# Engineering a nanobody against a TfoX/Sxy family protein

The target was a TfoX/Sxy family protein from Ideonella sp.

Target sequence: MSHAASTVAVELREALADWAPVDVVRFFGGDGLRLDGTQFAAVIQGQVWLTVDDALRAALQAAGGGEPFTYGKSGGRQVTVRRFGAMPASAWDDRQSLAQWCRLSWEVARRAAATPAAKLPRTAKARTTKRPTKRPTTRA

Starting nanobody, numbered sequentially: QVQLVESGGGLVRTGGSLRLSCAASGSLRGVDYVKWYRQAPGLQREWIATIYTFIPPVYASSVEGRFTGSRENEETVYLYLNNLEPEDTAVYYCEVYDYKEDAYYWGQGTQVTVSS

Folding the sequences together gives this model.
């Protein structure tokens, strides 16, 4: 388990423990950070990439982050992942700031996952009895 | 249960100013920000500002330099609209997410009308 996860991903999960029981999962050349089934961040090559909308990207840019993730393919072509914004280095200055950035990112990711409420319902079968991932209810 | 109420809208001439407020009627213990949106007739809803608890506000480019947000206290946020133009005519509303209750709250909106 920990052998596959980067040091930064493990450190981030541990720093967020006061907020929530975040999972580290495998993701695209690195690690993903997931809460309640929603991945909100990735760690790739030691950098944390948050899931963003326009508002959160603007906030990240004001704090010195926010650039989209890019990577190269064979033949020199660049691919830009516009839904990612770089977490600013200043987020690590204290646990409260770190958690605030990550909560904002999680909310963006969760909201995107919930958007189909405006569509007409399809008659898809419901999977109503999912148990949550071993996450107990809150520590209240 | 929390309700958000926007107020301060009205009719104003081009170049005029208004102060909108977003007031909560309950506790917002798990809120990191207040977002402002607007929607003009026939258009999609447009994000215009986010007023954070921990960093300065951020603004959409369409309003940056003209609109200023500030947080009065944990239950009230203002949005100052300056140098208003007819294109700013819209219903303005605020939205929050309370991460401790995992719930969204938003208001019914306040109308801003800017005449030539």
């Amino acid at each position: 388990m920990s052998h596959a996860a980067s040091t930064v991903a493990v450190e981030l999960r541990e720093a967020l423990a006061d907020w929530a029981p975040v999972d580290v999962v495998r993701f695209f050349g690195g690690d993903g950070l997931r809460l309640d089934g929603t991945q909100f961040a990735a760690v790739i090559q030691g950098q944390v990439w948050l899931t963003v909308d326009d508002a959160l990207r603007a906030a990240l840019q004001a704090a010195g982050g926010g650039e989209p993730f890019t990577y190269g393919k064979s033949g020199g072509r660049q691919v830009t992942v516009r839904r990612f914004g770089a977490m600013p280095a200043s987020a690590w200055d204290d646990r409260q700031s770190l958690a605030q950035w990550c909560r904002l990112s999680w909310e963006v990711a969760r909201r995107a996952a919930a958007t189909p409420a405006a569509k007409l319902p399809r008659t898809a079968k419901a999977r109503t009895t999912k148990r949550p991932t071993k996450r107990p209810t809150t520590r209240a | 249960q929390v309700q958000l109420v926007e107020s301060g809208g009205g009719l104003v001439r081009t170049g005029g100013s208004l102060r909108l407020s977003c007031a909560a009627s309950g506790s917002l213990r798990g809120v990191d920000y207040v977002k402002w949106y607007r929607q003009a007739p026939g258009l999609q809803r447009e994000w215009i500002a986010t007023i954070y608890t921990f960093i300065p506000p951020v603004y959409a480019s369409s309003v940056e330099g003209r609109f200023t947000g500030s947080r009065e206290n944990e239950e009230t946020v203002y949005l100052y609209l300056n140098n208003l133009e007819p294109e700013d005519t819209a219903v303005y509303y605020c939205e929050v997410y309370d991460y401790k209750e995992d719930a969204y709250y938003w208001g019914q909106g306040t109308q801003v009308t800017v005449s030539s």

All structures and binding outcomes described here were predicted by computer rather than measured.

## Step 1: Positions 31 and 103

The binder was mutated from V to I at position 31 in CDR1 and A to R at position 103 in CDR3. Neither original residue touched the target consistently. The pair was predicted to weaken the interaction, so the starting design remained the current lead. The variant could not be placed reliably on the target, and the contacts offered no explanation.

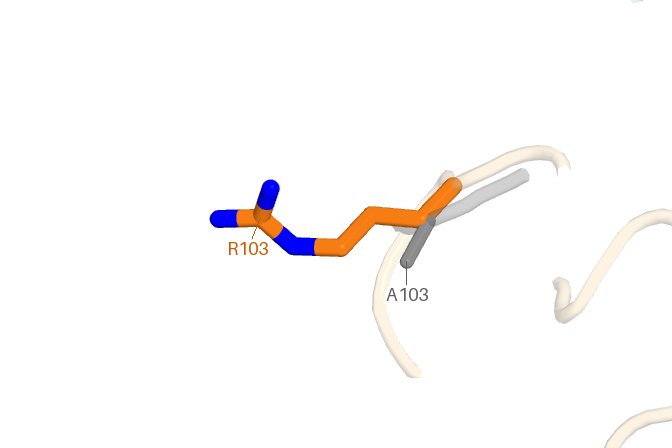
A to R at position 103, superposed on the earlier pose, with the old side chain gray and the new orange; target residues, blue in close-ups, were too distant to draw. In every panel, a dashed line is a polar contact in that particular model; the discussion ignores those that don't recur across predictions.

## Step 2: Positions 52, 54 and 95

This step combined Y to R at position 52, F to M at position 54 and E to R at position 95. In CDR2, Y52 had rested against target A59 and L104, and F54 against target Q100, W101 and L104. In CDR3, E95 had formed a salt bridge with target R111.

Against the target, these mutations made for a far worse predicted binder and were discarded. No dependable pose emerged. Arginine probably suited neither the nonpolar patch nor the neighborhood of positively charged R111.

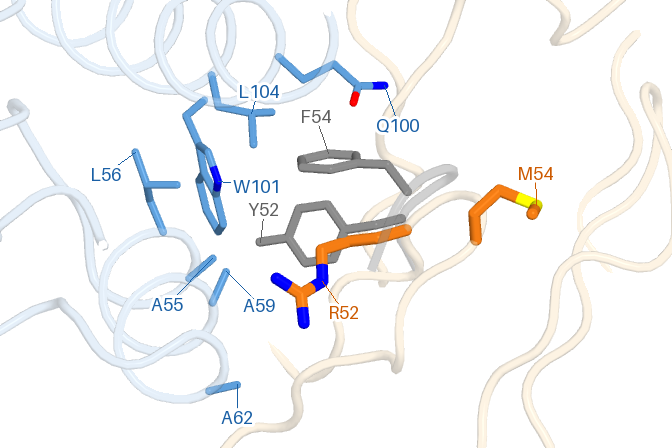
Y to R at position 52 and F to M at position 54, superposed on the earlier pose beside target A59, Q100, W101 and L104.

## Step 3: Positions 29 and 103

A to R at position 103 returned, now with R to S at position 29 in CDR1. Neither old residue had a stable target contact. In this variant, predicted recognition was better, and it became the current lead.

Neither new residue engaged the target. The binder shifted and its Y104 stopped packing against target R111, which did not explain the gain. The result did suggest that I31 had been the liability in step 1.

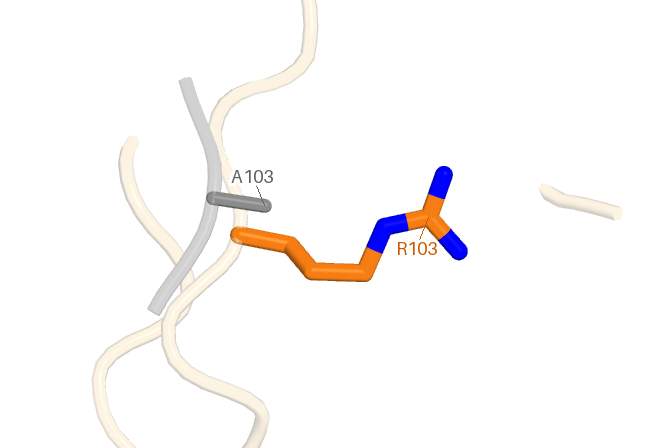
A to R at position 103, with no target residue near enough to draw.

## Step 4: Positions 33 and 52

The mutations were Y to G at position 33 in CDR1 and Y to F at position 52. Y33 had touched target L104 and hydrogen-bonded to target E107, while Y52 had lain against target A59 and L104. The variant was predicted to bind more tightly, and both mutations were kept.

F52 preserved the nonpolar contacts, whereas G33 made none. As the pose adjusted, binder D32 settled against target Q100 and L104, and binder K35 gained a salt bridge to E107. Removing the ring at position 33 may have made room for these neighbors.

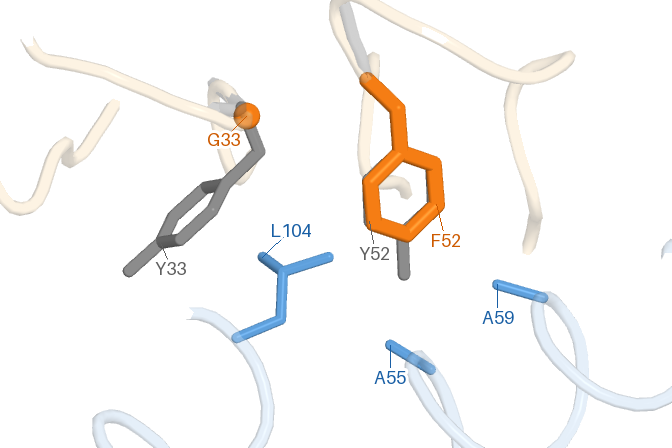
Y to F at position 52 and Y to G at position 33 near target A55, A59 and L104, with the old binder superposed on the new pose.

## Step 5: Positions 99, 100 and 104

CDR3 received Y to F at position 99, K to Y at position 100 and Y to N at position 104. In the current lead, Y99 touched target R103, Y104 touched target E107 and R111, and K100 had no regular partner. The set greatly weakened the modelled interaction and was dropped.

The binder adopted a different pose, with F99 still against target R103 but Y100 and N104 disengaged. Losing the broad aromatic surface at position 104 was a plausible cause.

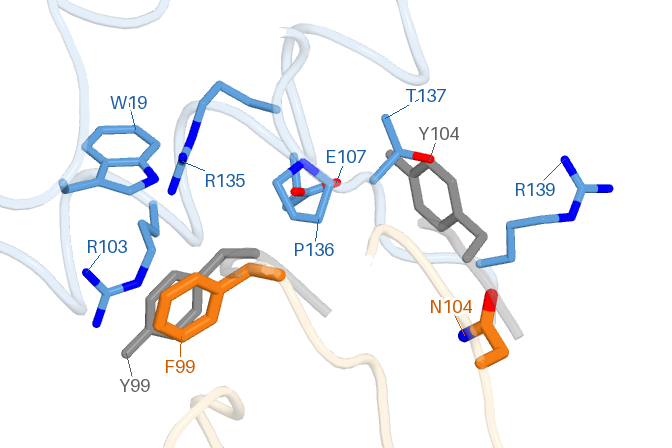
Y to F at position 99 and Y to N at position 104, with target residues including W19, R103 and E107.

## Step 6: Positions 30, 52 and 99

Next came G to N at position 30 in CDR1, F to Y at position 52 and Y to R at position 99. G30 had made no lasting contact, F52 had met target A59 and L104, and Y99 had met target R103. These mutations made for a much poorer predicted binder, and the current lead stood.

In the altered pose, N30 was unengaged and Y52 retained the old partners. R99, however, lay near target R103, suggesting repulsion between positive charges.

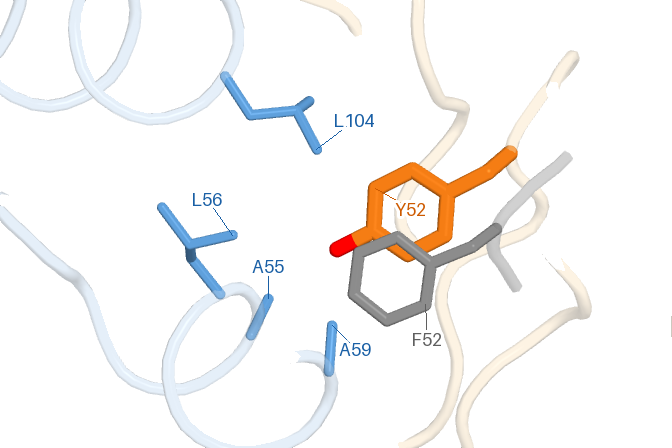
F to Y at position 52 beside target A55, L56, A59 and L104.

## Step 7: Positions 35, 99 and 101

This step introduced K to H at position 35, Y to E at position 99 and E to Y at position 101. K35 had paired with target E107 while lying near target R111. Y99 had touched target R103, and E101 had lacked a steady partner. Predicted recognition was far poorer, so nothing was retained.

H35 offered E107 a hydrogen bond instead of a salt bridge, E99 met target W19 and W106, and Y101 stayed free. The lost charge pair and lost ring at position 99 may have outweighed contacts gained elsewhere.

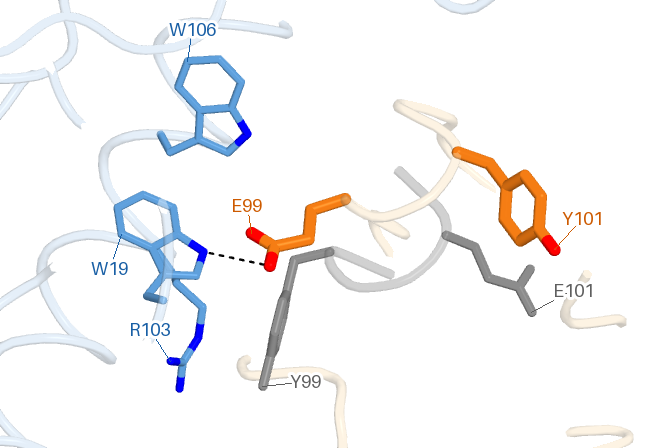
Y to E at position 99 and E to Y at position 101 with target W19, R103 and W106, the old binder superposed on the new pose.

## Step 8: Positions 30, 54 and 100

G to N at position 30 was combined with F to I at position 54 and K to N at position 100. Only F54 had engaged the target, at Q100, W101 and L104. The variant was expected to bind more tightly and became the current lead.

I54 lay against target Q96, S97 and Q100, with a backbone hydrogen bond to Q100. Binder D32 also gained hydrogen bonds to Q100, while neither asparagine found a partner. The smaller, branched isoleucine may have improved the fit around Q100, although it was not tested alone.

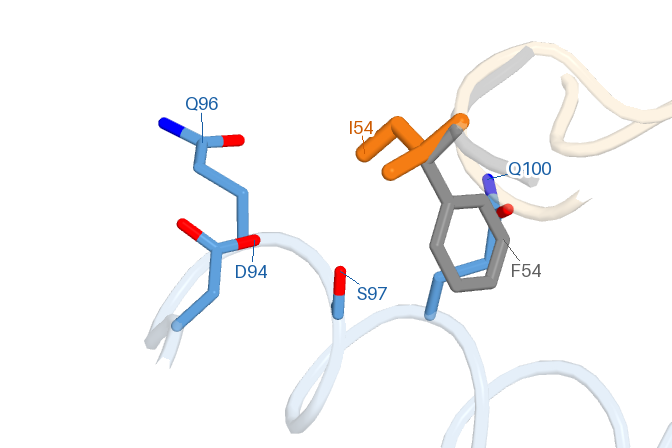
F to I at position 54 near target D94, Q96, S97 and Q100, with the old binder superposed on the new pose.

## Step 9: Positions 52, 54 and 97

The mutations were F to W at position 52, I to Y at position 54 and Y to K at position 97. F52 had touched target A59 and L104; I54, target Q96, S97 and Q100; and Y97, target E107. The combination sharply weakened the computed interaction and was rejected.

In a different pose, W52 lost A59, while Y54 stayed against Q96 and Q100. K97 formed a salt bridge with E107 but approached target R110 and R111. Bulkier rings, charge repulsion or both could have been responsible.

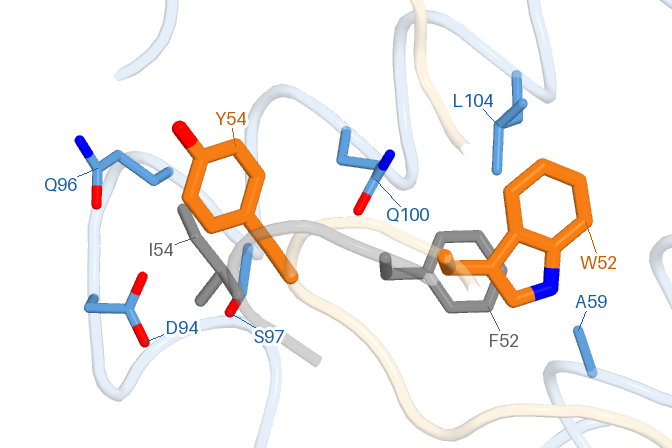
I to Y at position 54 and F to W at position 52 beside target A59, Q96, S97, Q100 and L104.

## Step 10: Positions 55 and 95

I to S at position 55 in CDR2 accompanied E to R at position 95. I55 had rested on target W101, with a backbone hydrogen bond to target Q100. E95 had paired with target R111, despite lying near the acidic target E107.

The pair made for a far worse predicted binder, with no reliable pose, and was abandoned. Serine probably sacrificed hydrophobic packing, while arginine reversed the charge facing R111.

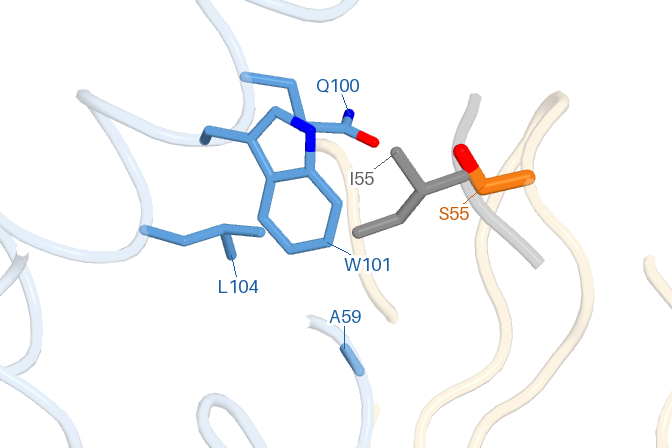
I to S at position 55, superposed on the earlier pose beside target A59, Q100, W101 and L104.

## Step 11: Positions 55 and 97

This step made I to V at position 55 and Y to F at position 97. I55 had contacted target Q100 and W101, and Y97 target E107. Modelled recognition was poorer, leaving the current lead unchanged.

V55 kept the same partners, and F97 touched target W106 and E107. However, binder D32 lost its backbone hydrogen bond to Q100, and binder Y104 its hydrogen bond to E107. Even conservative trimming apparently could shift the binder enough to disturb bonds elsewhere.

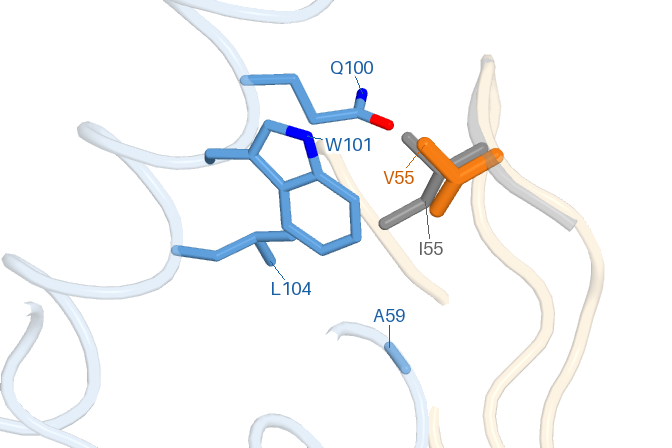
I to V at position 55 beside target A59, Q100, W101 and L104.

## Step 12: Positions 32 and 104

The binder received D to Q at position 32 and Y to Q at position 104. D32 had hydrogen-bonded to target Q100, touched target L104 and formed a salt bridge with target R103. Y104 had packed against and hydrogen-bonded to target E107 and R111. The variant was predicted to bind much more loosely and was set aside.

Neutral Q32 preserved the hydrogen bonds but not the salt bridge, and Q104 kept only the packing against R111. Binder K35 also lost its salt bridge. Together, these polar losses probably explained the decline.

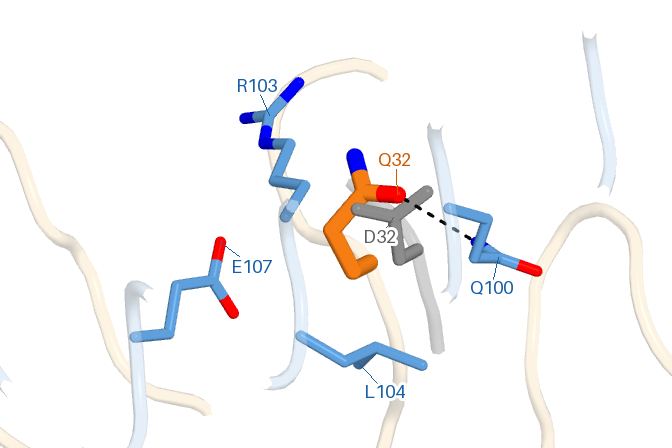
D to Q at position 32 beside target Q100, R103, L104 and E107.

## Step 13: Positions 54 and 95

I to L at position 54 was paired with E to K at position 95. I54 had adjoined target Q96, S97 and Q100, while E95 had bridged to target R111. The mutations greatly weakened the predicted interaction and were not kept.

No convincing pose was found. As in steps 2 and 10, a positive charge at position 95 was suspect, though leucine's different branching might have contributed.

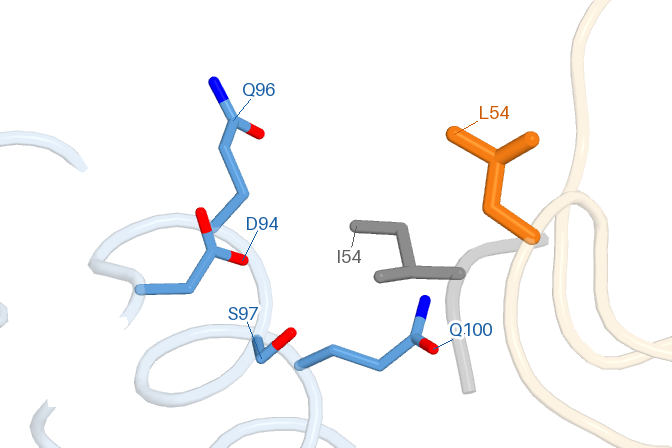
I to L at position 54, superposed on the earlier pose beside target D94, Q96, S97 and Q100.

## Step 14: Positions 52, 58 and 99

The mutations were F to H at position 52, V to A at position 58 in CDR2 and Y to F at position 99. F52 had touched target A59 and L104; V58, target A59; and Y99, target W19 and R103. Together they made for a better predicted binder, which became the current lead.

H52 retained L104, binder A58 met target A58 and A59, and F99 kept the tyrosine's partners. Binder I55 additionally reached target S97. Smaller side chains may have let CDR2 sit closer, but no single mutation could be credited.

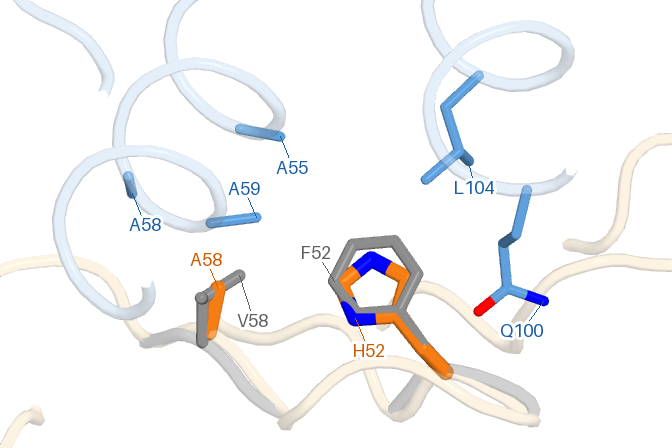
V to A at position 58 and F to H at position 52 near target A58, A59 and L104, with the old binder superposed on the new pose.

## Step 15: Positions 95, 102 and 103

CDR3 received E to Q at position 95, D to A at position 102 and R to E at position 103. E95 now lay near target E107 without its earlier salt bridge, D102 paired with target R110, and binder R103 had no steady contact. Predicted recognition was far poorer, and the current lead stayed.

The variant had no trustworthy pose. Removing the charge opposite R110 was a plausible cause, though the other mutations could not be excluded.

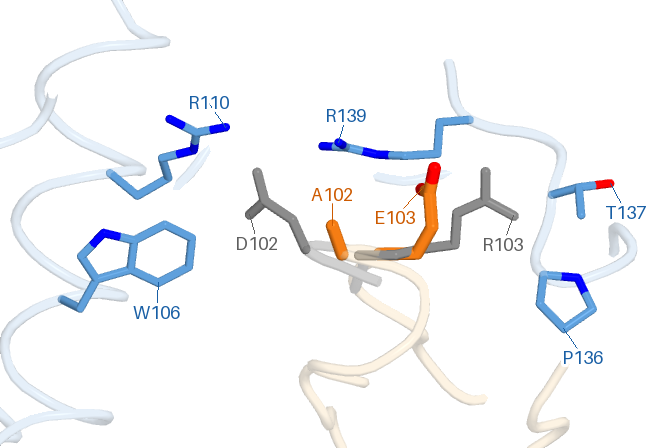
D to A at position 102 and R to E at position 103, superposed on the earlier pose, with target residues including W106 and R110.

## Step 16: Positions 32, 53 and 105

This step combined D to T at position 32, T to S at position 53 and Y to R at position 105. D32 had engaged target Q100, R103 and L104, and T53 had hydrogen-bonded to Q100 from CDR2. Y105, in CDR3, had been free. The variant was computed to bind far more loosely and was discarded.

T32 hydrogen-bonded to target D18 instead, S53 and R105 were unengaged, and binder K35 lost its salt bridge. Dismantling the network around Q100 was the likely cost.

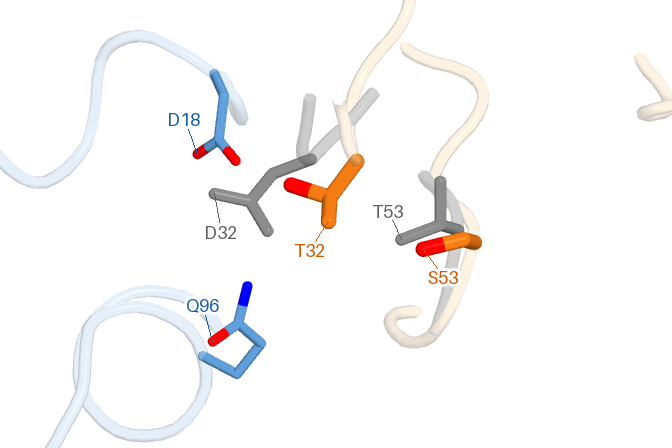
D to T at position 32 and T to S at position 53 near target D18 and Q96, with the old binder superposed on the new pose.

## The final design and its lessons

The best design came from step 14 and carried the mutations of steps 3, 4, 8 and 14. It was predicted to bind far better than the starting nanobody, with a confidently modelled interface.

Final sequence: QVQLVESGGGLVRTGGSLRLSCAASGSLSNVDGVKWYRQAPGLQREWIATIHTIIPPAYASSVEGRFTGSRENEETVYLYLNNLEPEDTAVYYCEVYDFNEDRYYWGQGTQVTVSS

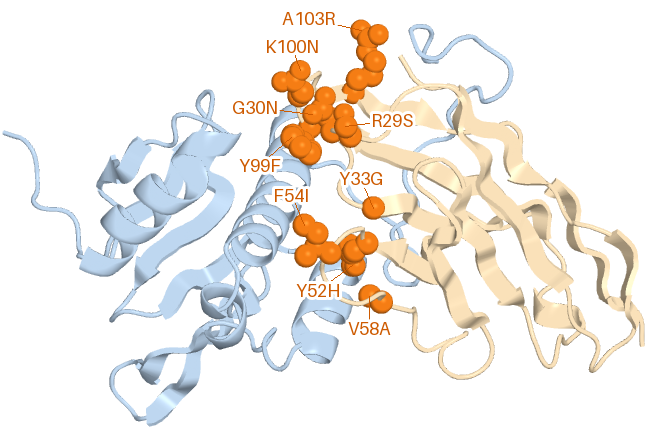
The final complex, with the target pale blue, the binder pale orange and side chains differing from the start as orange spheres.

The predictions favored a binder that complemented the target's helical surface from Q96 to R111. On the binder, that meant aspartates at positions 32 and 102 for target R103 and R110, lysine at 35 for target E107, and hydrogen bonds from positions 32 and 53 to 55 to target Q100.

For packing, they favored isoleucines at binder positions 54 and 55, a modest ring at 52 against target L104, and framework W47 and a small residue at 58 against the target's alanine patch. Aromatic residues at binder positions 97, 99 and 104 covered the long charged side chains of the helix.

Because mutations were always grouped, the warnings remained inferences. The predictions argued against positive charge at binder positions 95, 97 or 99, enlarging the side chains at 52 and 54, shortening I55, and giving up D32, K35, D102 or Y104.